Mutations in a minibinder against an alpha/beta hydrolase

The target was an alpha/beta hydrolase.

Target sequence: MKVLFLHGLNSKPGGAKAQALKAAGFDVLNPALPNEPFNISVKIAQDVVNCDRPDVIVGSSRGGAVAMAIDPKGAELILVAPAWKKYCPVKKIESAIILHSETDDVVPFEDTQELFRSSVGITVIACNDNHRMRKEETLEKIVECVKSFIVE

Starting binder sequence: MFDKLKKAFKKAKGISRENKKKLNKLIFALQALLENNPNGSDAAVEQIEAVLKDMKKARKKMPKEVKKAIDKLVKDVEKEVKKAKAKNKAKRQ

A model of the two together, with the target as the first chain:
């Protein structure tokens, strides 16, 4: 299973979430996304989708907004504390699993609840964590979500 | 609630890869929705009902033992949805 991981602002490839996905045995694509401009990060992600056709896209924070801004070309979406309102406020998605902490002090959980109320096909998993979404149990849940798309 | 369906689905033969993917995705979504919405808000009920509709469609492509397990699961979930709707109506007063 090929997974595209899109990191957040002020981050780089090889973070905790990408490492957890690699440790679970997935083929992880983890391109470097520049902080500015947002549109360049979208282009980088879209080029990877177009060229490598991942099965699943996992986007974290700003990378979640990037995931929402591209054409996924049939890839499943997993969004981790997605910063959609700041970066991609008019974009709607048809289907996603969203993991988010109810106490997130950077991206309000209420933004995820708005997507849940306004779209059908959204599943929200509330995590006992913070905006960074790096606790072991959170990382395990992200991996579990990717595994839900594997056919045995 | 989900164990019977998961077991029947794993044992079943003659299901296309595409139909297996669809059902597996629906099972995960429904389980996650129920686990993460114990109070059954109106928004959660809407999401759950949408998944149940898709499960009823996916059921048509399944072997008899899987169909039976889906029917049991749908019945159990619809019962929980009915309870949630009653609670939500009472809260408005």
């Amino acid at each position: 299973m090929k997974v595209l991981f899109l990191h957040g602002l002020n981050s780089k490839p090889g973070g905790a979430k990408a490492q957890a996905l690699k440790a679970a045995g997935f083929d992880v694509l983890n391109p470097a996304l520049p902080n500015e401009p947002f549109n360049i990060s979208v282009k980088i992600a879209q080029d990877v989708v177009n060229c490598d056709r991942p099965d699943v896209i996992v986007g974290s924070s700003r990378g979640g907004a990037v995931a929402m801004a591209i054409d996924p070309k049939g890839a499943e979406l997993i969004l981790v504390a997605p910063a959609w309102k700041k970066y991609c406020p008019v974009k709607k998605i048809e289907s996603a699993i969203i993991l988010h902490s109810e106490t997130d002090d950077v991206v309000p959980f209420e933004d995820t609840q708005e997507l849940f109320r306004s779209s059908v096909g959204i599943t929200v998993i509330a995590c006992n964590d913070n905006h960074r979404m790096r606790k072991e149990e959170t990382l395990e849940k992200i991996v579990e979500c990717v595994k839900s798309f594997i056919v045995e | 609630m989900f164990d019977k369906l998961k077991k029947a689905f794993k044992k079943a033969k003659g299901i296309s890869r595409e139909n297996k993917k669809k059902l597996n995705k629906l099972i995960f979504a429904l389980q996650a929705l129920l686990e993460n919405n114990p109070n059954g808000s109106d928004a959660a009920v809407e999401q759950i009902e949408a998944v149940l509709k898709d499960m009823k469609k996916a059921r048509k492509k399944m072997p008899k033992e899987v169909k039976k397990a889906i029917d049991k699961l749908v019945k159990d979930v619809e019962k929980e949805v009915k309870k949630a709707k009653a609670k939500n109506k009472a809260k408005r007063q």

All structures were computer models, and all effects on binding were predicted from them rather than measured.

(1) The first variant carried Q47I. In the binder's helix 3, Gln47 had hydrogen-bonded to the target backbone at Phe116, Ser119, Gly121 and Ile122. With Q47I in place, the target was predicted to be engaged far worse than by the starting design, which remained the current lead. No reliable pose emerged. The short, branched isoleucine probably gave up the hydrogen bonds without providing enough packing in return.

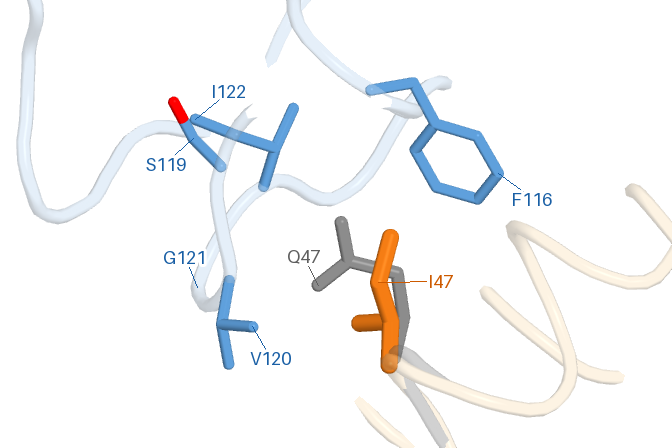
Q47I overlaid on the earlier pose near target Phe116 and Ser119 to Ile122, with the old side chain gray, the new one orange and target residues blue. Each close-up shows one of several predicted models, with close polar atoms joined by dashes; the text goes by what most predictions agree on, which may be fewer bonds.

(2) L33M and A43L were combined. Leu33, in helix 2, had rested against target Phe116 and Thr123, and Ala43, in helix 3, against Phe116 and Arg117. After these mutations, the binder showed a large loss in predicted affinity relative to the current lead. Its placement was uncertain. Leucine may have crowded a site suited to alanine, but the two effects could not be separated.

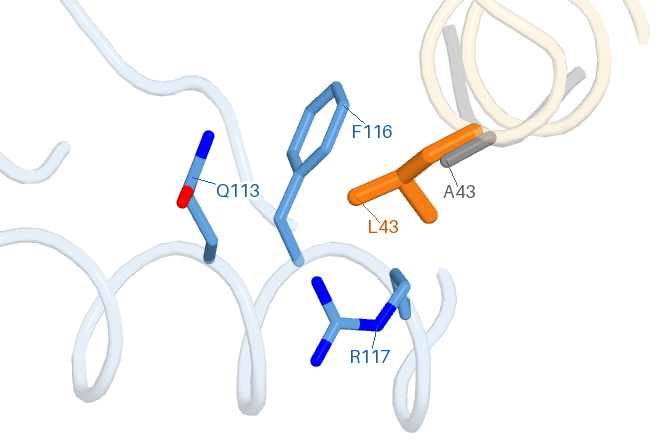
A43L overlaid on the earlier pose near target Gln113, Phe116 and Arg117.

(3) K25D was paired with A44L. Lys25, in helix 2, had formed a salt bridge with target Glu76 and touched Phe149, while Ala44, in helix 3, lay against Phe116. The modelled interaction suffered severely, and no dependable pose was found. Repulsion between aspartate and Glu76, or the added bulk of leucine, could have been responsible.

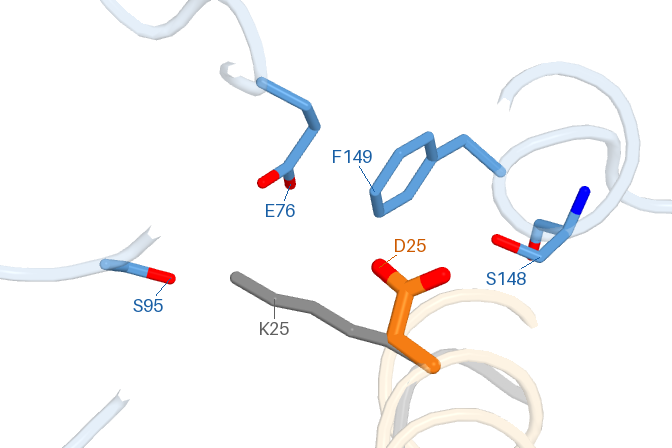
K25D overlaid on the earlier pose near target Glu76, Ser95, Ser148 and Phe149.

(4) F28V changed a helix 2 residue that had contacted target Ile97, Glu144, Cys145 and Ser148. The mutation pushed predicted binding sharply downward. The complex could not be modelled with confidence, suggesting that this version of the binder relied on the ring's broad surface.

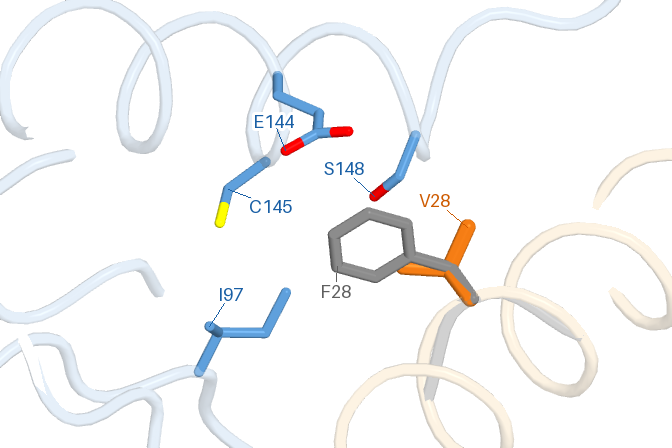
F28V overlaid on the earlier pose near target Ile97, Glu144, Cys145 and Ser148.

(5) Q47F replaced the glutamine that bonded to the target backbone around Phe116 and Ile122. When introduced into this binder, it greatly improved predicted binding, and the variant became the current lead. The pose shifted, placing Phe47 against target Phe109, Phe116, Val124 and Ala126. The binder's Lys21 took over the Glu76 salt bridge from Lys25, which now touched Ile97. A flat aromatic ring probably filled this hydrophobic patch in a way that isoleucine could not.

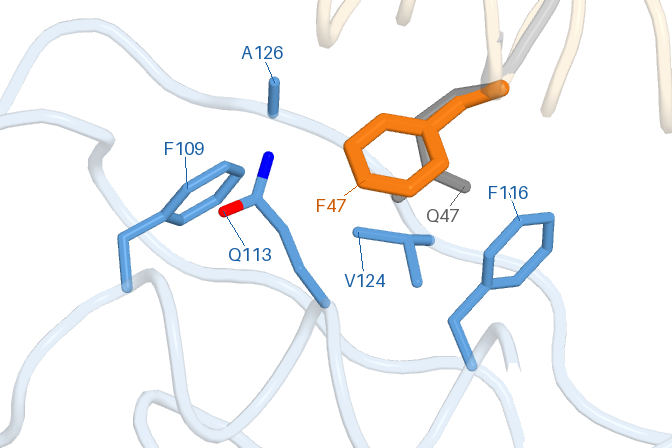
Q47F near target Phe109, Phe116, Val124 and Ala126, with the old binder overlaid on the variant's pose.

(6) A43R and F47V were made together. Ala43 had touched target Phe109, at the patch occupied by Phe47. With both in place, the target was predicted to be engaged far worse than by the current lead. No credible pose resulted. Valine probably left the patch underfilled, although arginine may also have interfered.

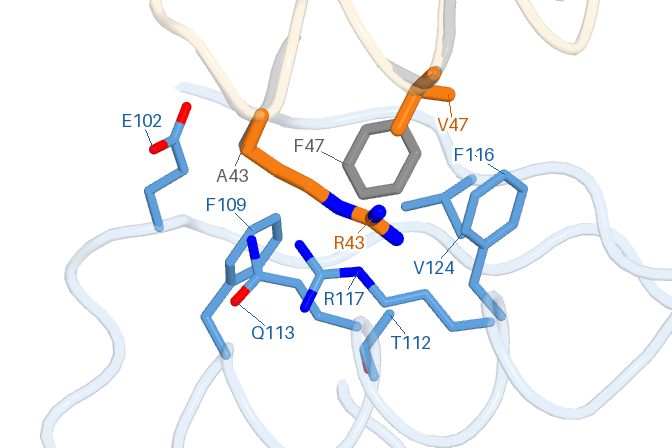
A43R and F47V overlaid on the earlier pose near target Phe109, Phe116 and Val124.

(7) E35F and E46Q altered two glutamates. Glu35, in helix 2, had paired with target Lys141, while Glu46, in helix 3, had paired with Arg117 and touched Phe116. After the mutations, computed affinity fell far below that of the current lead. The binder's position was unresolved, plausibly because neither neutral replacement could maintain a salt bridge.

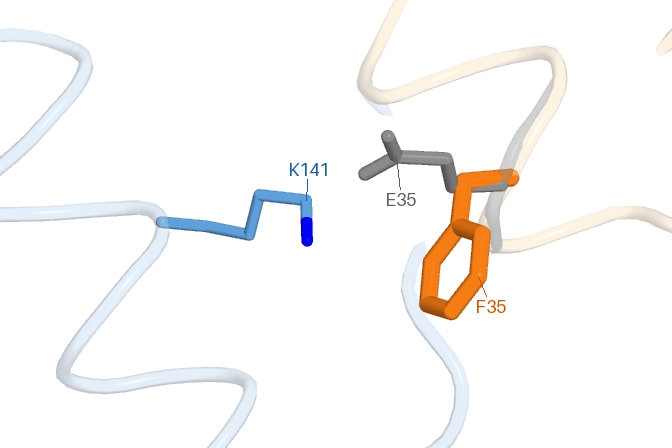
E35F overlaid on the earlier pose near target Lys141.

(8) E35I and A43R changed the binder residues that had met target Lys141 and Phe109, respectively. The predicted interaction suffered heavily. Ile35 hardly reached Lys141, whereas Arg43 contacted Phe109, hydrogen-bonded to the Glu102 backbone and formed a salt bridge with Glu110. The binder's Asn37 and Phe47 lost contact with target Ala126. The new bonds apparently did not offset the losses, though neither mutation could be singled out.

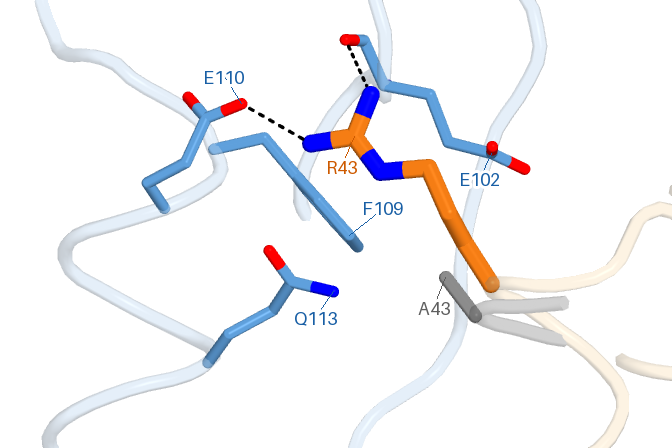
A43R near target Glu102, Phe109, Glu110 and Gln113.

(9) F28M was combined with A32E in helix 2. Phe28 and Ala32 had both touched target Ile125 and Lys141, with Phe28 also covering Glu144, Cys145 and Ser148. The pair pushed predicted binding steeply downward, leaving no trustworthy pose. A charged group beside the nonpolar Ile125 may have been costly, but methionine could also have contributed.

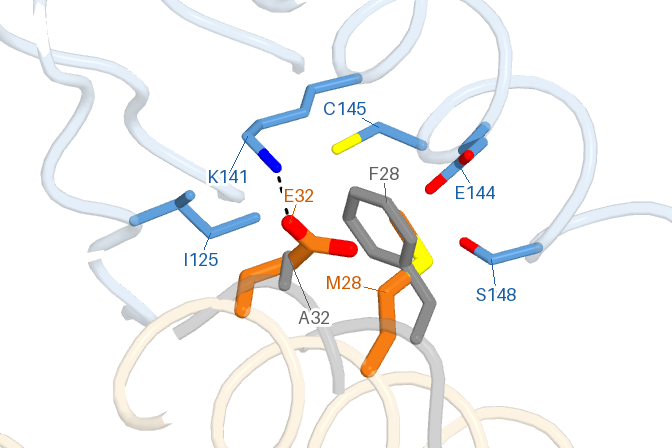
F28M and A32E near target Ile125, Lys141, Glu144, Cys145 and Ser148.

(10) F28V was paired with N36S. Phe28 had lain across the target helix from Lys141 to Ser148. Asn36, in helix 2, had hydrogen-bonded to the Ala126 backbone and contacted Cys127 and Asn128. When introduced together, the mutations improved predicted binding, and this variant became the current lead. Val28 retained Glu144, Cys145 and Ser148, while Ser36 only grazed the target. The binder's Ala29 and Leu33 gained contacts with Ile125 and Ala126, respectively, so the smaller side chains may have let helix 2 settle closer. The contrast with variant 4 could reflect Phe47, Ser36 or both.

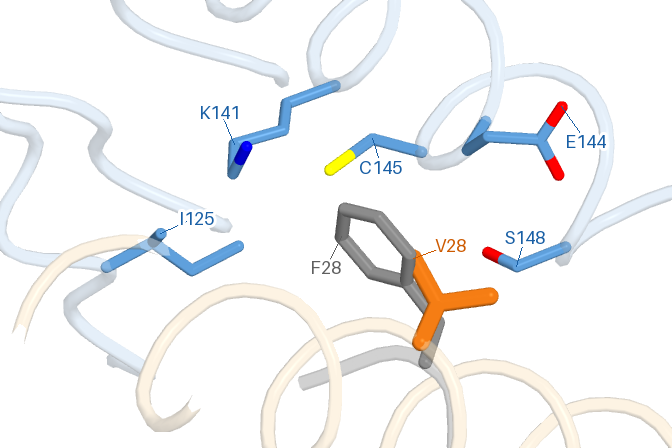
F28V near target Ile125, Lys141, Glu144, Cys145 and Ser148.

(11) N37W and S41H lay in the loop between the binder's helices 2 and 3. Asn37 had hydrogen-bonded to the target backbone at Ala126, and Ser41 to Glu102. With both mutations in place, the target was predicted to be engaged worse than by the current lead. His41 kept the bond to Glu102, but Trp37 made no consistent contact and the binder's Glu35 lost its salt bridge. These missing polar contacts were a plausible cause.

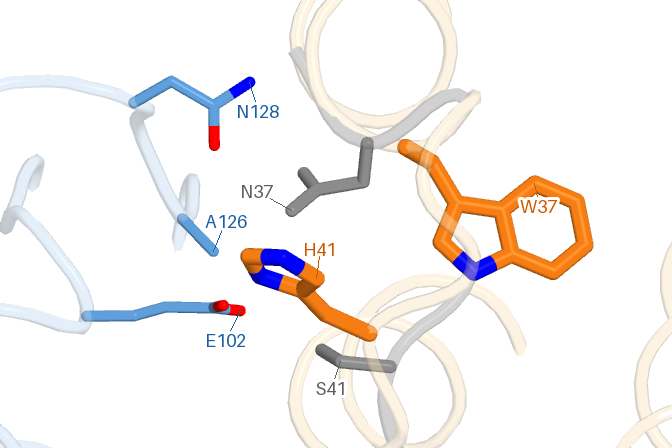
S41H and N37W near target Glu102, Ala126 and Asn128.

(12) K21N was combined with N37Y. Lys21, in helix 2, had paired with target Glu76 and touched Phe149 and Val151, while Asn37 had bonded to Ala126. After the mutations, the binder showed a large loss in predicted affinity. Asn21 hydrogen-bonded to the Ile150 backbone, but Tyr37 found no stable partner, and the salt bridges to both Glu76 and Lys141 disappeared. The new contacts near the target's C-terminus were probably poor compensation.

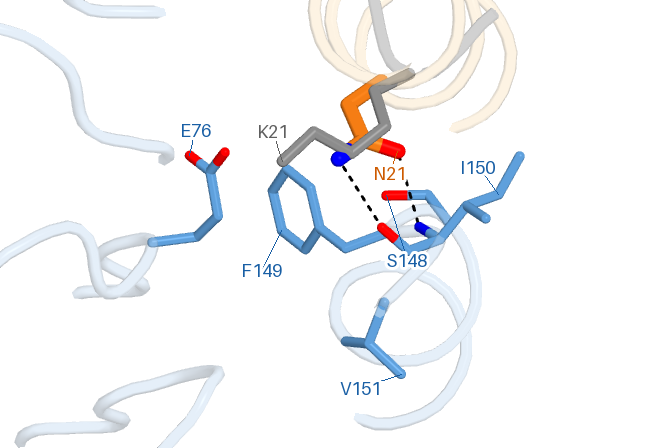
K21N near target Glu76, Phe149, Ile150 and Val151.

(13) K20R changed a helix 2 residue that had rested on target Val151. The modelled interaction was essentially unaffected, and the current lead was kept. Arg20 made the same contact, as expected for another long, basic side chain.

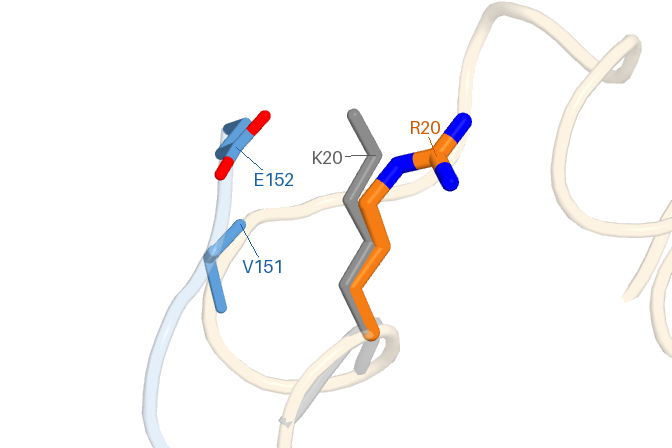
K20R near target Val151 and Glu152.

(14) R17A shortened another helix 2 residue that had touched target Val151. It moved predicted binding in neither direction to any clear extent, and was not carried forward. Ala17 still reached Val151, suggesting that the arginine's length and charge contributed little.

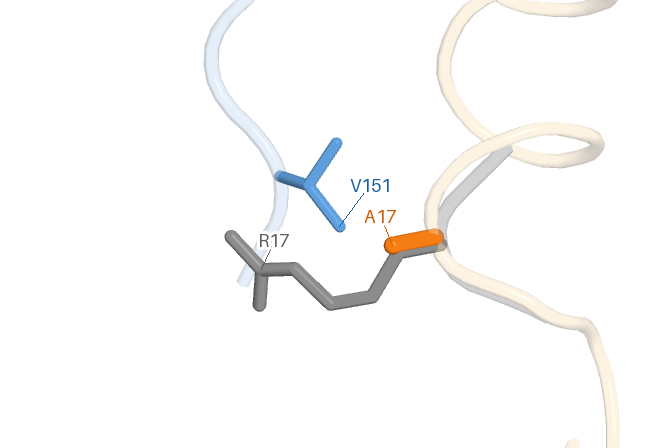
R17A near target Val151.

(15) F47M replaced the ring that had contacted target Phe109, Phe116 and Val124. When introduced into the current lead, it impaired predicted binding. Met47 retained Phe116 and Val124, but both it and the binder's Ala43 lost contact with Phe109. A flexible hydrophobic chain seemed only a partial substitute for the ring.

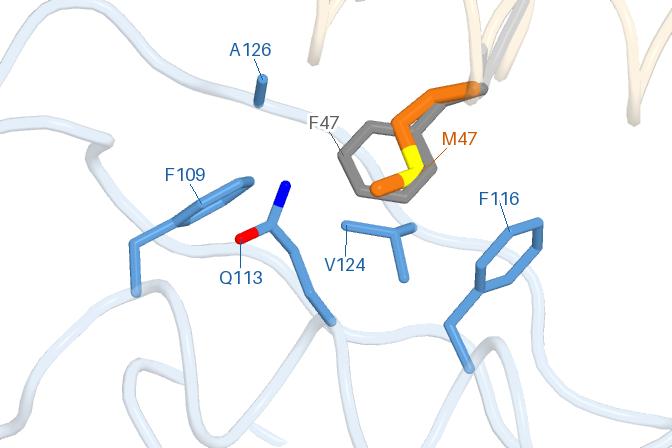
F47M near target Phe109, Phe116 and Val124.

(16) A32E was paired with V51Y. Ala32 had touched target Ile125 and Lys141, while Val51, in helix 3, had only brushed Thr123. With both in place, the target was predicted to be engaged far worse than by the current lead. Glu32 formed a salt bridge with Lys141, and Tyr51 contacted Phe116 and Thr123 and hydrogen-bonded to the Val124 backbone. However, the binder's Lys21, Ala29 and Ala43 lost contacts with Phe149, Ile125 and Phe109, respectively. Either larger residue may have disturbed the close fit.

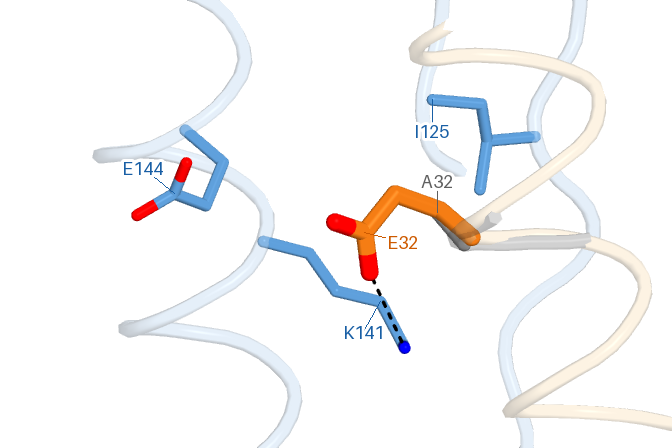
A32E near target Ile125, Lys141 and Glu144.

(17) E46R reversed the charge of the residue that had paired with target Arg117 and touched Phe116. After this mutation, the binder showed a large loss in predicted affinity. Arg46 made only a marginal contact with Gln113, and the binder's Glu35 lost its bridge to Lys141. Replacing attraction to Arg117 with repulsion probably loosened the wider interface.

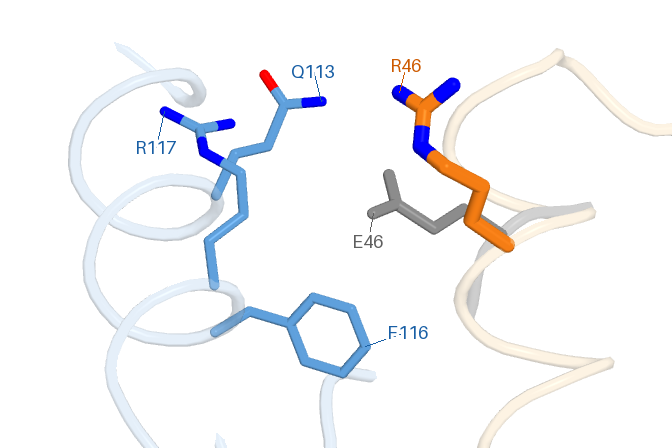
E46R near target Gln113, Phe116 and Arg117.

The best design overall was variant 10, carrying F28V, N36S and Q47F. It had a confidently modelled interface and was predicted to bind far better than the starting design.

Final binder sequence: MFDKLKKAFKKAKGISRENKKKLNKLIVALQALLESNPNGSDAAVEFIEAVLKDMKKARKKMPKEVKKAIDKLVKDVEKEVKKAKAKNKAKRQ

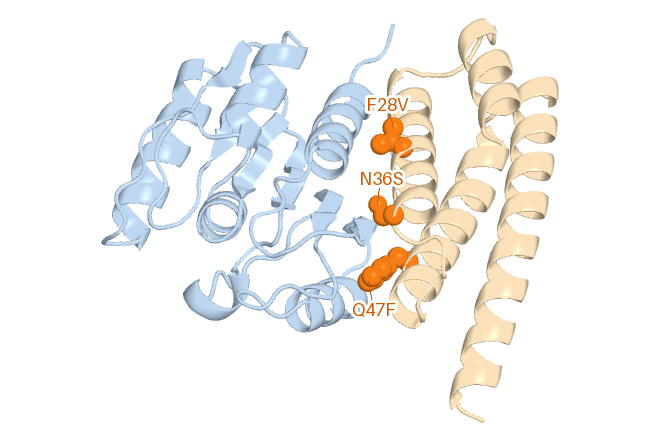
The final complex, with the target pale blue, the binder pale orange and the side chains that differ from the start shown as orange spheres.

The predictions favored an aromatic ring at binder position 47, against target Phe109, Phe116 and Val124, and an acidic residue at 46, opposite Arg117. Single mutations supported both preferences. Evidence from paired mutations also favored keeping Glu35 opposite target Lys141, Lys21 opposite Glu76, and Asn37 bonded to the Ala126 backbone. Small side chains appeared to suit binder positions 32 and 43, facing Ile125 and Phe109. Valine at 28, against the target helix bearing Cys145, was favored only alongside Ser36 and Phe47. Positions 17 and 20 tolerated the changes tried.

The predictions argued against aliphatic residues at 47, a positive charge at 46 and, less directly, aromatic residues at 35 or 37. They also disfavored enlarging closely packed residues, even where doing so added a salt bridge or hydrogen bond.